A methionine, together with an isoleucine, a leucine and a valine, forms a hydrophobic patch on the helices of this target, a response regulatory domain-containing protein. Acidic and polar residues surround the patch, and the binder designed against it was a nanobody.

Target sequence: MKHILIVDDDILMGKSLRRLLEHEGYRVSTAASGSEALAVLHETAADLVITDIFMPGQDGIGAIMDICRDFPKMKIIAMSGGGRLKNIDYLELARNVGAHRTFQKPFTNKELLASIQELLR

Starting nanobody: QVQLQESGGGLVQPGGSLRLSCAASGTTFRFNVVGWYRQAPGKERELVASILRGDRLLYAESVEGRFTISRDNVKNTLYLQMNSLKPEDTAMYYCRDFNTNSWGQGTQVTVSS

This is the structural model for those sequences.
């Protein structure tokens, strides 16, 4: 059973993603910050991390860099919030520092699940 | 030991210009993803501009067309040319090397009459 870590400071969004992924047969853990995410990864192996890079008060780009440093084989999907004209620029930076796939919100469940399946193949 | 040192900040009138510099030691900007952030009082630190792999340039929407990021690989120095400055550009400006996850101490830019 593949294990996915969701990093998002929005508790309601995290619960929604958790429900989706558990329904699809994944084991899911959650973290509200990059530092919490590292703590989870050091305790429990994960196959994929899905992180929001726009978390107010936090360095989401730095979180991706720290995960890649400590877990160089980790697969990372980065997400950014909708409605911002420059979110694409942040997603390009996320790819440059280690994200394997990027999503600008809104996106469909089908699109996200397809990317997860491709990265975990 | 990586050290990043910003300079070039100051007080300027609206419409004015400043050029920020960030001198680096212990890292080589030539091969790294690098950038400028800023933090206004009471606000979170935000990305202003970055140089990515392949020398692709990114700019925040709020500074596009007014600011120019560049680097001098011989001097190992990152620059931010800031033109047409506005009061909302007032902030502490920080240099960042993403490959080493390093920050400078910051240089203050204040735009007011």
């Amino acid at each position: 059973m593949k294990h996915i870590l969701i990093v998002d400071d929005d508790i309601l969004m995290g619960k929604s993603l958790r429900r989706l992924l558990e329904h699809e047969g994944y084991r899911v853990s959650t973290a509200a910050s990059g530092s919490e995410a590292l703590a989870v990864l050091h305790e429990t192996a994960a196959d994929l991390v899905i992180t929001d890079i726009f978390m107010p008060g936090q360095d989401g780009i730095g979180a991706i860099m720290d995960i890649c440093r400590d877990f160089p084989k980790m697969k990372i999907i980065a997400m950014s919030g909708g409605g911002r004209l420059k979110n694409i620029d942040y997603l390009e930076l996320a790819r440059n520092v280690g994200a394997h796939r990027t999503f600008q919100k809104p996106f469909t469940n089908k699109e996200l699940l397809a990317s997860i399946q491709e990265l975990l193949r | 030991q990586v050290q990043l040192q910003e300079s070039g900040g100051g007080l300027v009138q609206p419409g004015g210009s400043l050029r920020l510099s960030c001198a680096a030691s212990g890292t080589t900007f030539r091969f790294n993803v690098v950038g400028w952030y800023r933090q206004a009082p009471g606000k979170e630190r935000e990305l202003v501009a970055s140089i990515l792999r392949g020398d692709r340039l990114l700019y925040a929407e709020s500074v596009e067309g007014r600011f120019t990021i560049s680097r001098d690989n011989v001097k190992n120095t990152l620059y931010l040319q800031m033109n047409s400055l506005k009061p909302e550009d007032t902030a502490m400006y920080y240099c960042r090397d993403f490959n080493t996850n390093s920050w400078g101490q910051g240089t203050q830019v204040t735009v007011s009459s």

Every gain, loss or lack of change described here is a computational estimate, as is every structure, and nothing was measured.

In the starting model, the nanobody's F98 in CDR3 covered the patch, while its R96 formed a salt bridge with target D59. CDR2 lay along target D89, E92, L93 and N96. Framework residues also took part: E44 met target P56 and G57, L47 met target Y90, and E61 met target K86. Each step was made on, and compared with, the baseline, meaning the best design up to that point. All substitutions were in the nanobody.

## Step 1: F98L

F98L replaced the CDR3 ring that rested on target I61, M65, L93 and V97. Predicted binding was greatly reduced, and the variant could not be placed reliably. Leucine is also hydrophobic, but probably lacked the breadth to cover the patch.

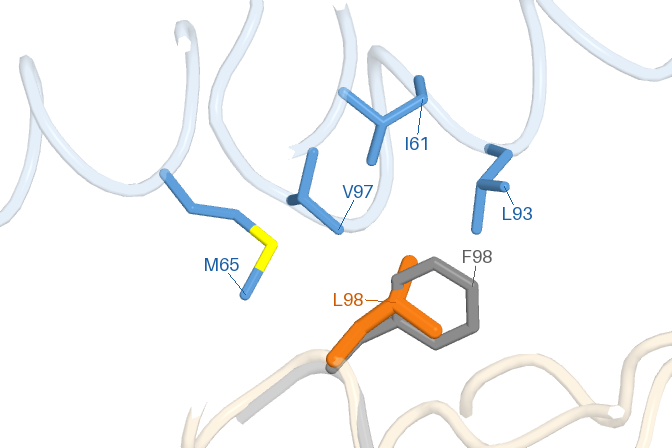
F98L is shown with the old side chain in gray, the new one in orange, and target I61, M65, L93 and V97 in blue. Here and below, any dashes link polar atoms that lie close in one sampled model; some don't hold up in repeat predictions, and the text doesn't count them.

## Step 2: V33L

V33L lengthened a CDR1 side chain that only grazed target L93 and N96. The variant ranked worse. L33 settled against target N96, but that residue lost its packing with binder L52 and a backbone hydrogen bond with binder R53. The added bulk may have displaced more useful CDR2 contacts.

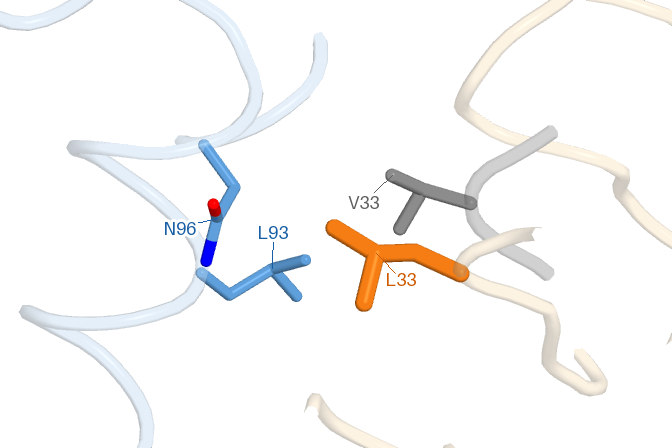
V33L is shown beside target L93 and N96.

## Step 3: N32Y

N32Y put an aromatic ring at a CDR1 position with no lasting target contact. Predicted binding was essentially unchanged. The tyrosine found no partner either, and although binder R56 gained packing against target E92, the substitution was not kept.

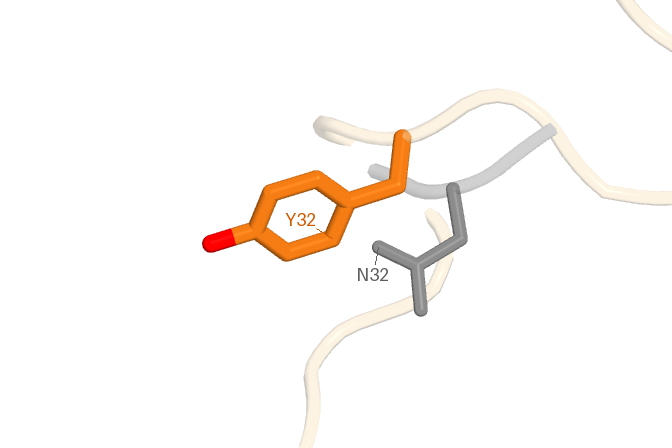
N32Y is shown with no target residue near enough to draw.

## Step 4: R53H + N99V

R53H altered a CDR2 residue that lay against target N96 and shared backbone-mediated hydrogen bonds with it, while N99V altered a CDR3 residue that brushed target M65. The pair was predicted to impair binding severely, and no dependable pose emerged. Disturbed bonding to target N96 is a plausible cause, though the two effects could not be separated.

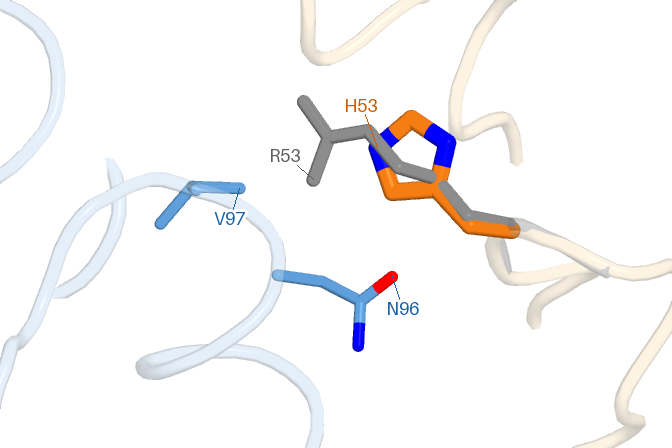
R53H is shown with target N96 and V97.

## Step 5: L58Y + R96K

L58Y enlarged a CDR2 residue resting on target D89, and R96K shortened the CDR3 partner of target D59. This design ranked worse. It adopted a different pose, with Y58 against target N96 and V97, and K96 forming a salt bridge with target D89. Keeping the positive charge was thus not enough to keep the original pairing, at least alongside the tyrosine.

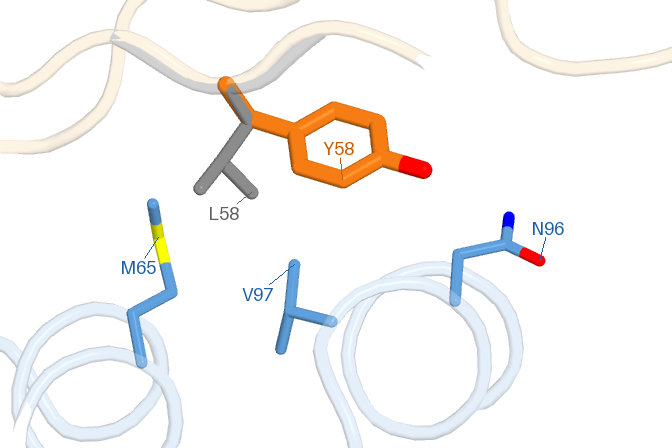
L58Y is shown with target M65, N96 and V97.

## Step 6: L52V + L58Y

L52V trimmed the CDR2 leucine that lay across target E92, L93 and N96, and L58Y again replaced the leucine on target D89. Predicted binding fell sharply, leaving no credible pose. Less reach at one position, more bulk at the other, or both may have spoiled the fit along the helix.

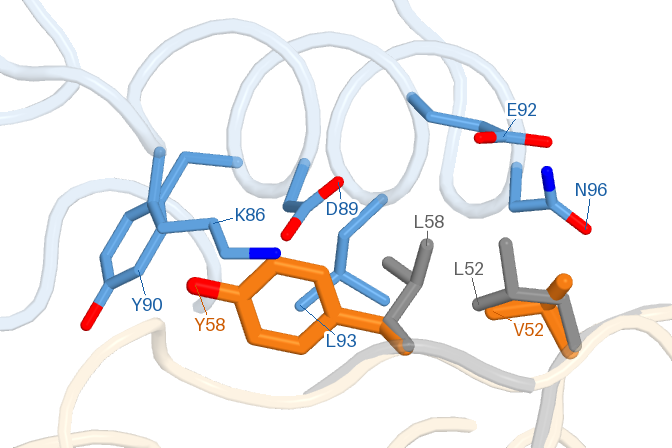
L52V + L58Y is shown with target K86, D89, Y90, E92, L93 and N96.

## Step 7: L57I

L57I moved the branch point of a CDR2 side chain that had no consistent contact with the target. The design ranked about the same, so the baseline stood. Isoleucine also stayed clear of the target, which probably explains the tolerance.

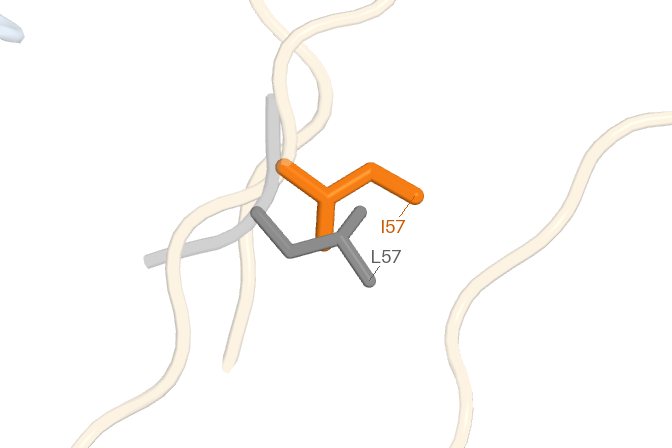
L57I is shown with no target residue in drawing range.

## Step 8: F98P

F98P exchanged the ring on target I61, M65, L93 and V97 for proline. It ranked far worse, and the complex could not be modelled with confidence. Like leucine, proline offers less surface to the patch, and its constrained backbone may also have reshaped CDR3.

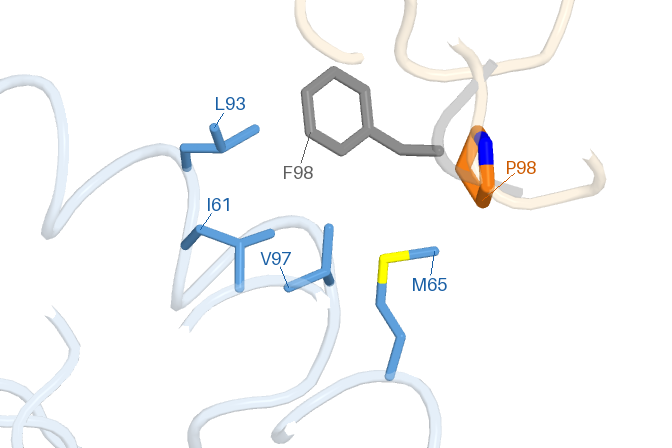
F98P is shown with target I61, M65, L93 and V97.

## Step 9: V33Y + Y59D

V33Y enlarged the CDR1 valine that skimmed target L93 and N96, while Y59D put a charge at a CDR2 position without stable target contact. Together they were predicted to impair binding greatly. No reliable pose was found. Crowding at binder position 33 would agree with step 2, but the aspartate could also have contributed.

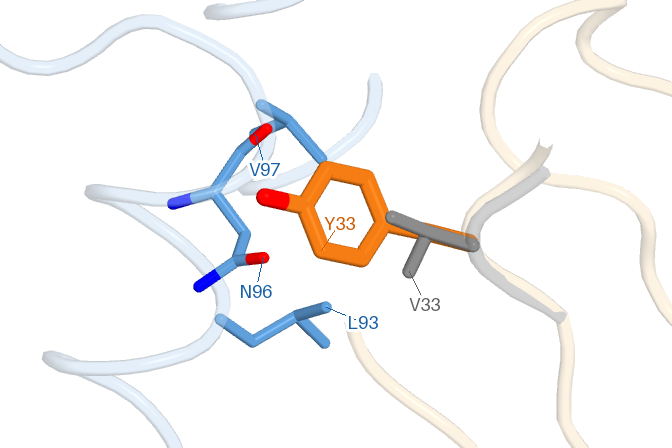
V33Y is shown beside target L93, N96 and V97.

## Step 10: D55G + L58F

In CDR2, D55G removed a side chain with no persistent target contact, and L58F put a ring in place of the leucine on target D89. The design ranked much worse, with its placement uncertain. The ring may have been too bulky, or glycine may have loosened the loop.

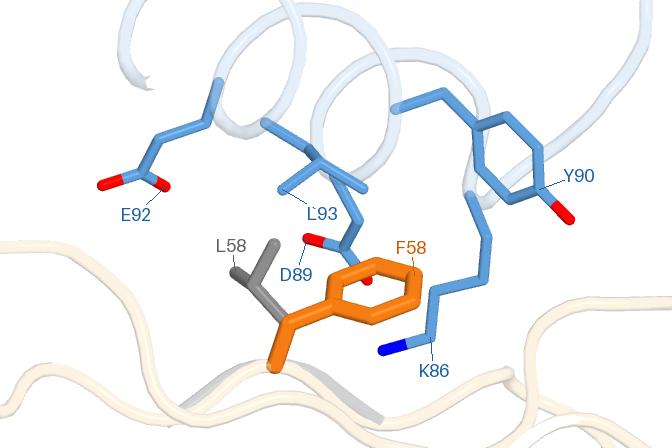
L58F is shown with target K86, D89, Y90, E92 and L93.

## Step 11: L52I + R53N

L52I + R53N changed adjacent CDR2 residues that both touched target N96, with L52 also covering target E92 and L93. Predicted binding was strongly reduced, and no trustworthy pose remained. Isoleucine branches nearer the backbone and asparagine is much shorter than arginine, so either could have upset the fit.

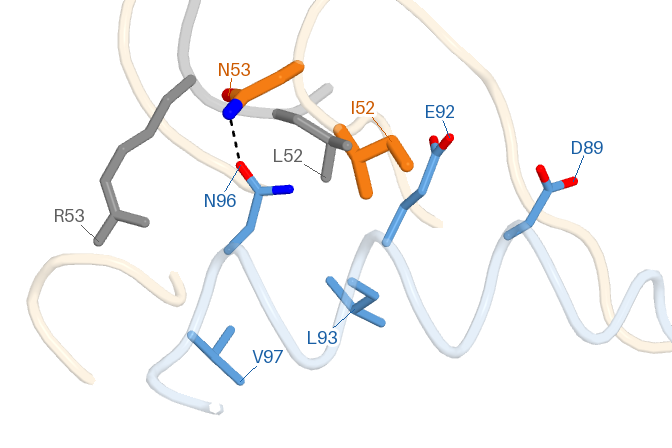
L52I + R53N is shown with target D89, E92, L93, N96 and V97.

## Step 12: N101D

N101D turned an amide into an acid at a CDR3 position that lightly touched target M65 and D66. This was predicted to impair binding severely, and it gave no convincing pose. Since the shape hardly changed, repulsion from target D66 is a reasonable explanation.

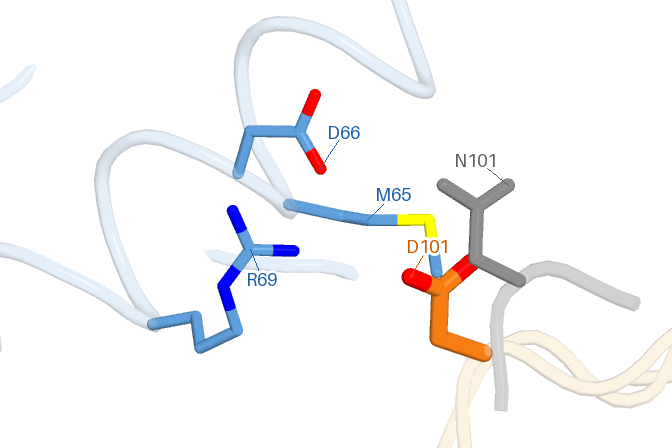
N101D is shown near target M65, D66 and R69.

## Step 13: L52F

L52F enlarged the leucine lying on target E92, L93 and N96. The variant ranked far worse and could not be positioned with confidence. Hydrophobic character was retained, which suggests that size and shape mattered in the space against this helix.

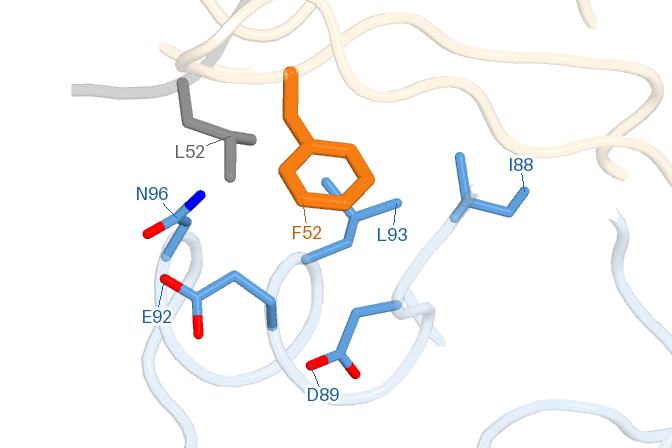
L52F is shown with target I88, D89, E92, L93 and N96.

## Step 14: F98L + N101L

F98L again replaced the ring on the hydrophobic patch, now with N101L at the fringe of target M65 and D66. Predicted binding dropped steeply, with no reliable pose. F98L alone had been enough for such a loss, and a second leucine nearby did not make up for it.

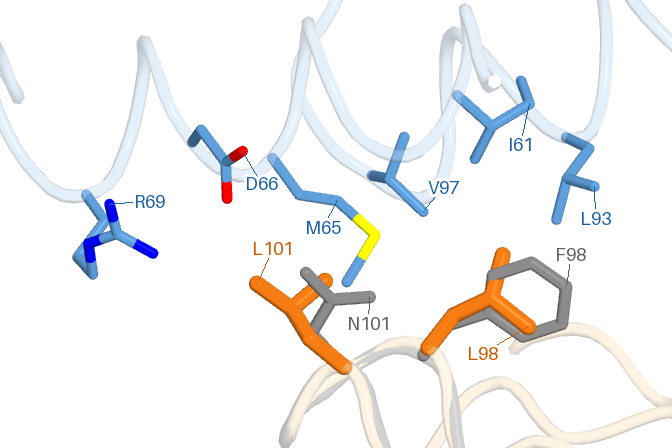
F98L + N101L is shown with target I61, M65, D66, R69, L93 and V97.

## Step 15: L52N

L52N put a polar amide of similar size in place of the leucine on target E92, L93 and N96. It ranked much worse, and the binding mode was unresolved. Asparagine is probably a poor partner for target L93. Taken with L52F, this suggested a need for both leucine's shape and its nonpolar surface.

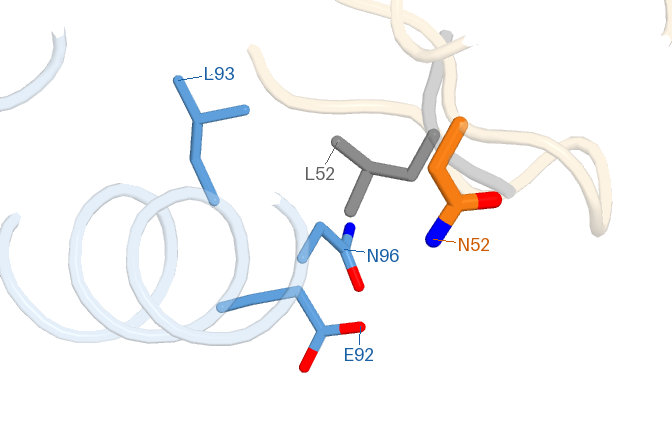
L52N is shown with target E92, L93 and N96.

## Step 16: R53K + R96Y

R53K changed the arginine bonded to target N96, and R96Y changed the one paired with target D59. The combination was predicted to impair binding heavily and yielded no dependable pose. Tyrosine cannot form the salt bridge, a likely cause, although this step did not isolate it.

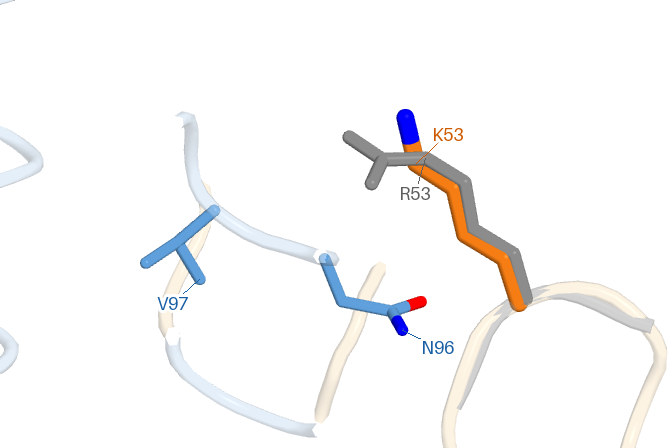
R53K is shown with target N96 and V97.

## Step 17: R53K + L58S

R53K again replaced the arginine on target N96, this time joined by L58S at the leucine on target D89. Predicted binding was improved, and both substitutions entered the baseline.

K53 kept the packing and its backbone hydrogen bond to target N96, though the bond to that residue's own backbone was gone. S58 formed a hydrogen bond with target E92, and framework L47 gained packing against target D89 and L93. A small hydroxyl side chain may suit this acidic stretch better than leucine and let the framework settle closer, but neither substitution was tested alone. Lysine's acceptance here also pointed to R96Y as the likelier problem in step 16.

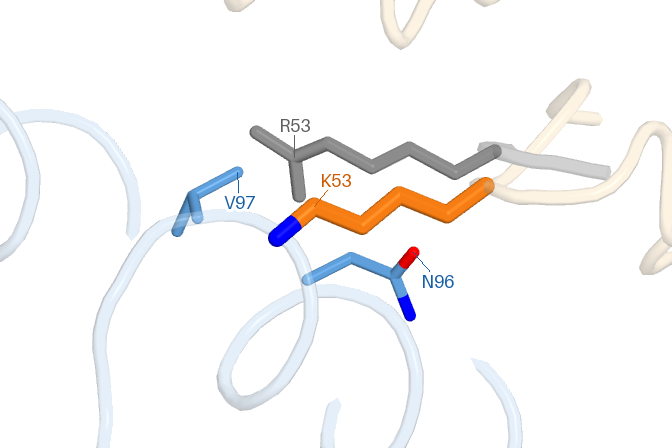
R53K is shown beside target N96 and V97.

## Step 18: L52P + F98H

L52P replaced the leucine on target E92, L93 and N96, and F98H put a smaller, more polar ring in place of the phenylalanine on the patch. The design ranked far worse than the new baseline, with no credible pose. Both original residues touched target L93, so the pair probably stripped away much of the hydrophobic core of the interface.

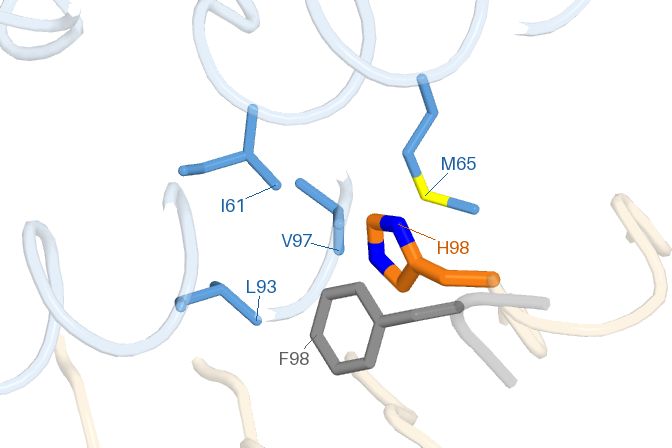
F98H is shown with target I61, M65, L93 and V97.

## Step 19: N99K

N99K added a positive charge at a CDR3 position that had no sustained target contact in the current baseline. The variant ranked better and was carried forward. K99 made no lasting contact either, so its contacts do not explain the gain. Longer-range attraction to acidic target residues such as D59 and D66 is one possibility.

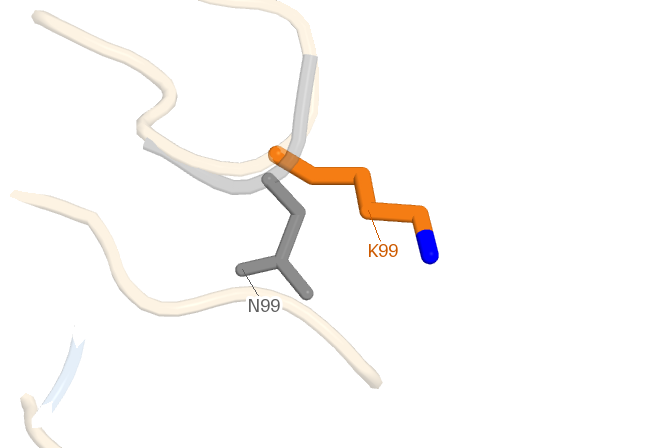
N99K is shown with no target residue close enough to draw.

## The final design and what the target wants

The best design carried R53K + L58S + N99K: QVQLQESGGGLVQPGGSLRLSCAASGTTFRFNVVGWYRQAPGKERELVASILKGDRLSYAESVEGRFTISRDNVKNTLYLQMNSLKPEDTAMYYCRDFKTNSWGQGTQVTVSS

It ranked far better than the starting nanobody, and its predicted interface was moderately confident.

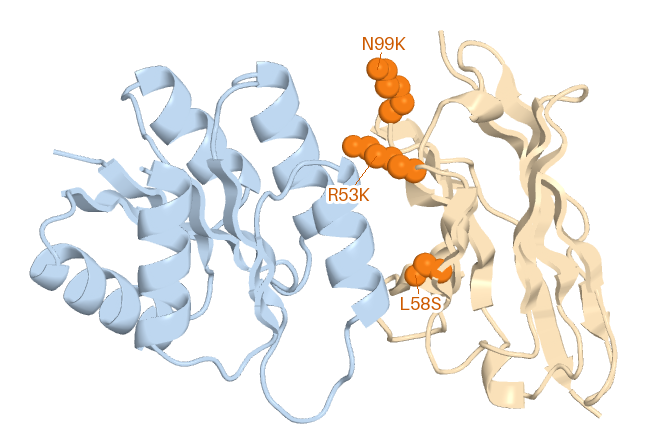
The final complex is shown with the target in pale blue, the nanobody in pale orange, and the side chains of R53K, L58S and N99K as orange spheres.

The predictions favored a hydrophobic core made of binder F98, on target I61, M65, L93 and V97, and binder L52, on target E92, L93 and N96. Every variant that altered either residue ranked far worse, even with a conservative replacement. Framework L47 extended this surface over target D89, Y90 and L93, and framework E44 met target P56 and G57, although neither was varied.

Around that core, the predictions favored basic and hydrogen-bonding side chains: binder R96 for target D59, binder R56 and a small polar S58 for target E92, and a long basic residue at binder position 53 against target N96. In CDR3 they also favored lysine at position 99 and a neutral N101, which rested on target M65 in the final model.

They argued against extra bulk at binder position 33 and an acid at binder position 101. Aromatic rings at binder position 58 and replacements for binder R96 also appeared only in designs that ranked worse, but always with a second substitution, so those cautions are less certain.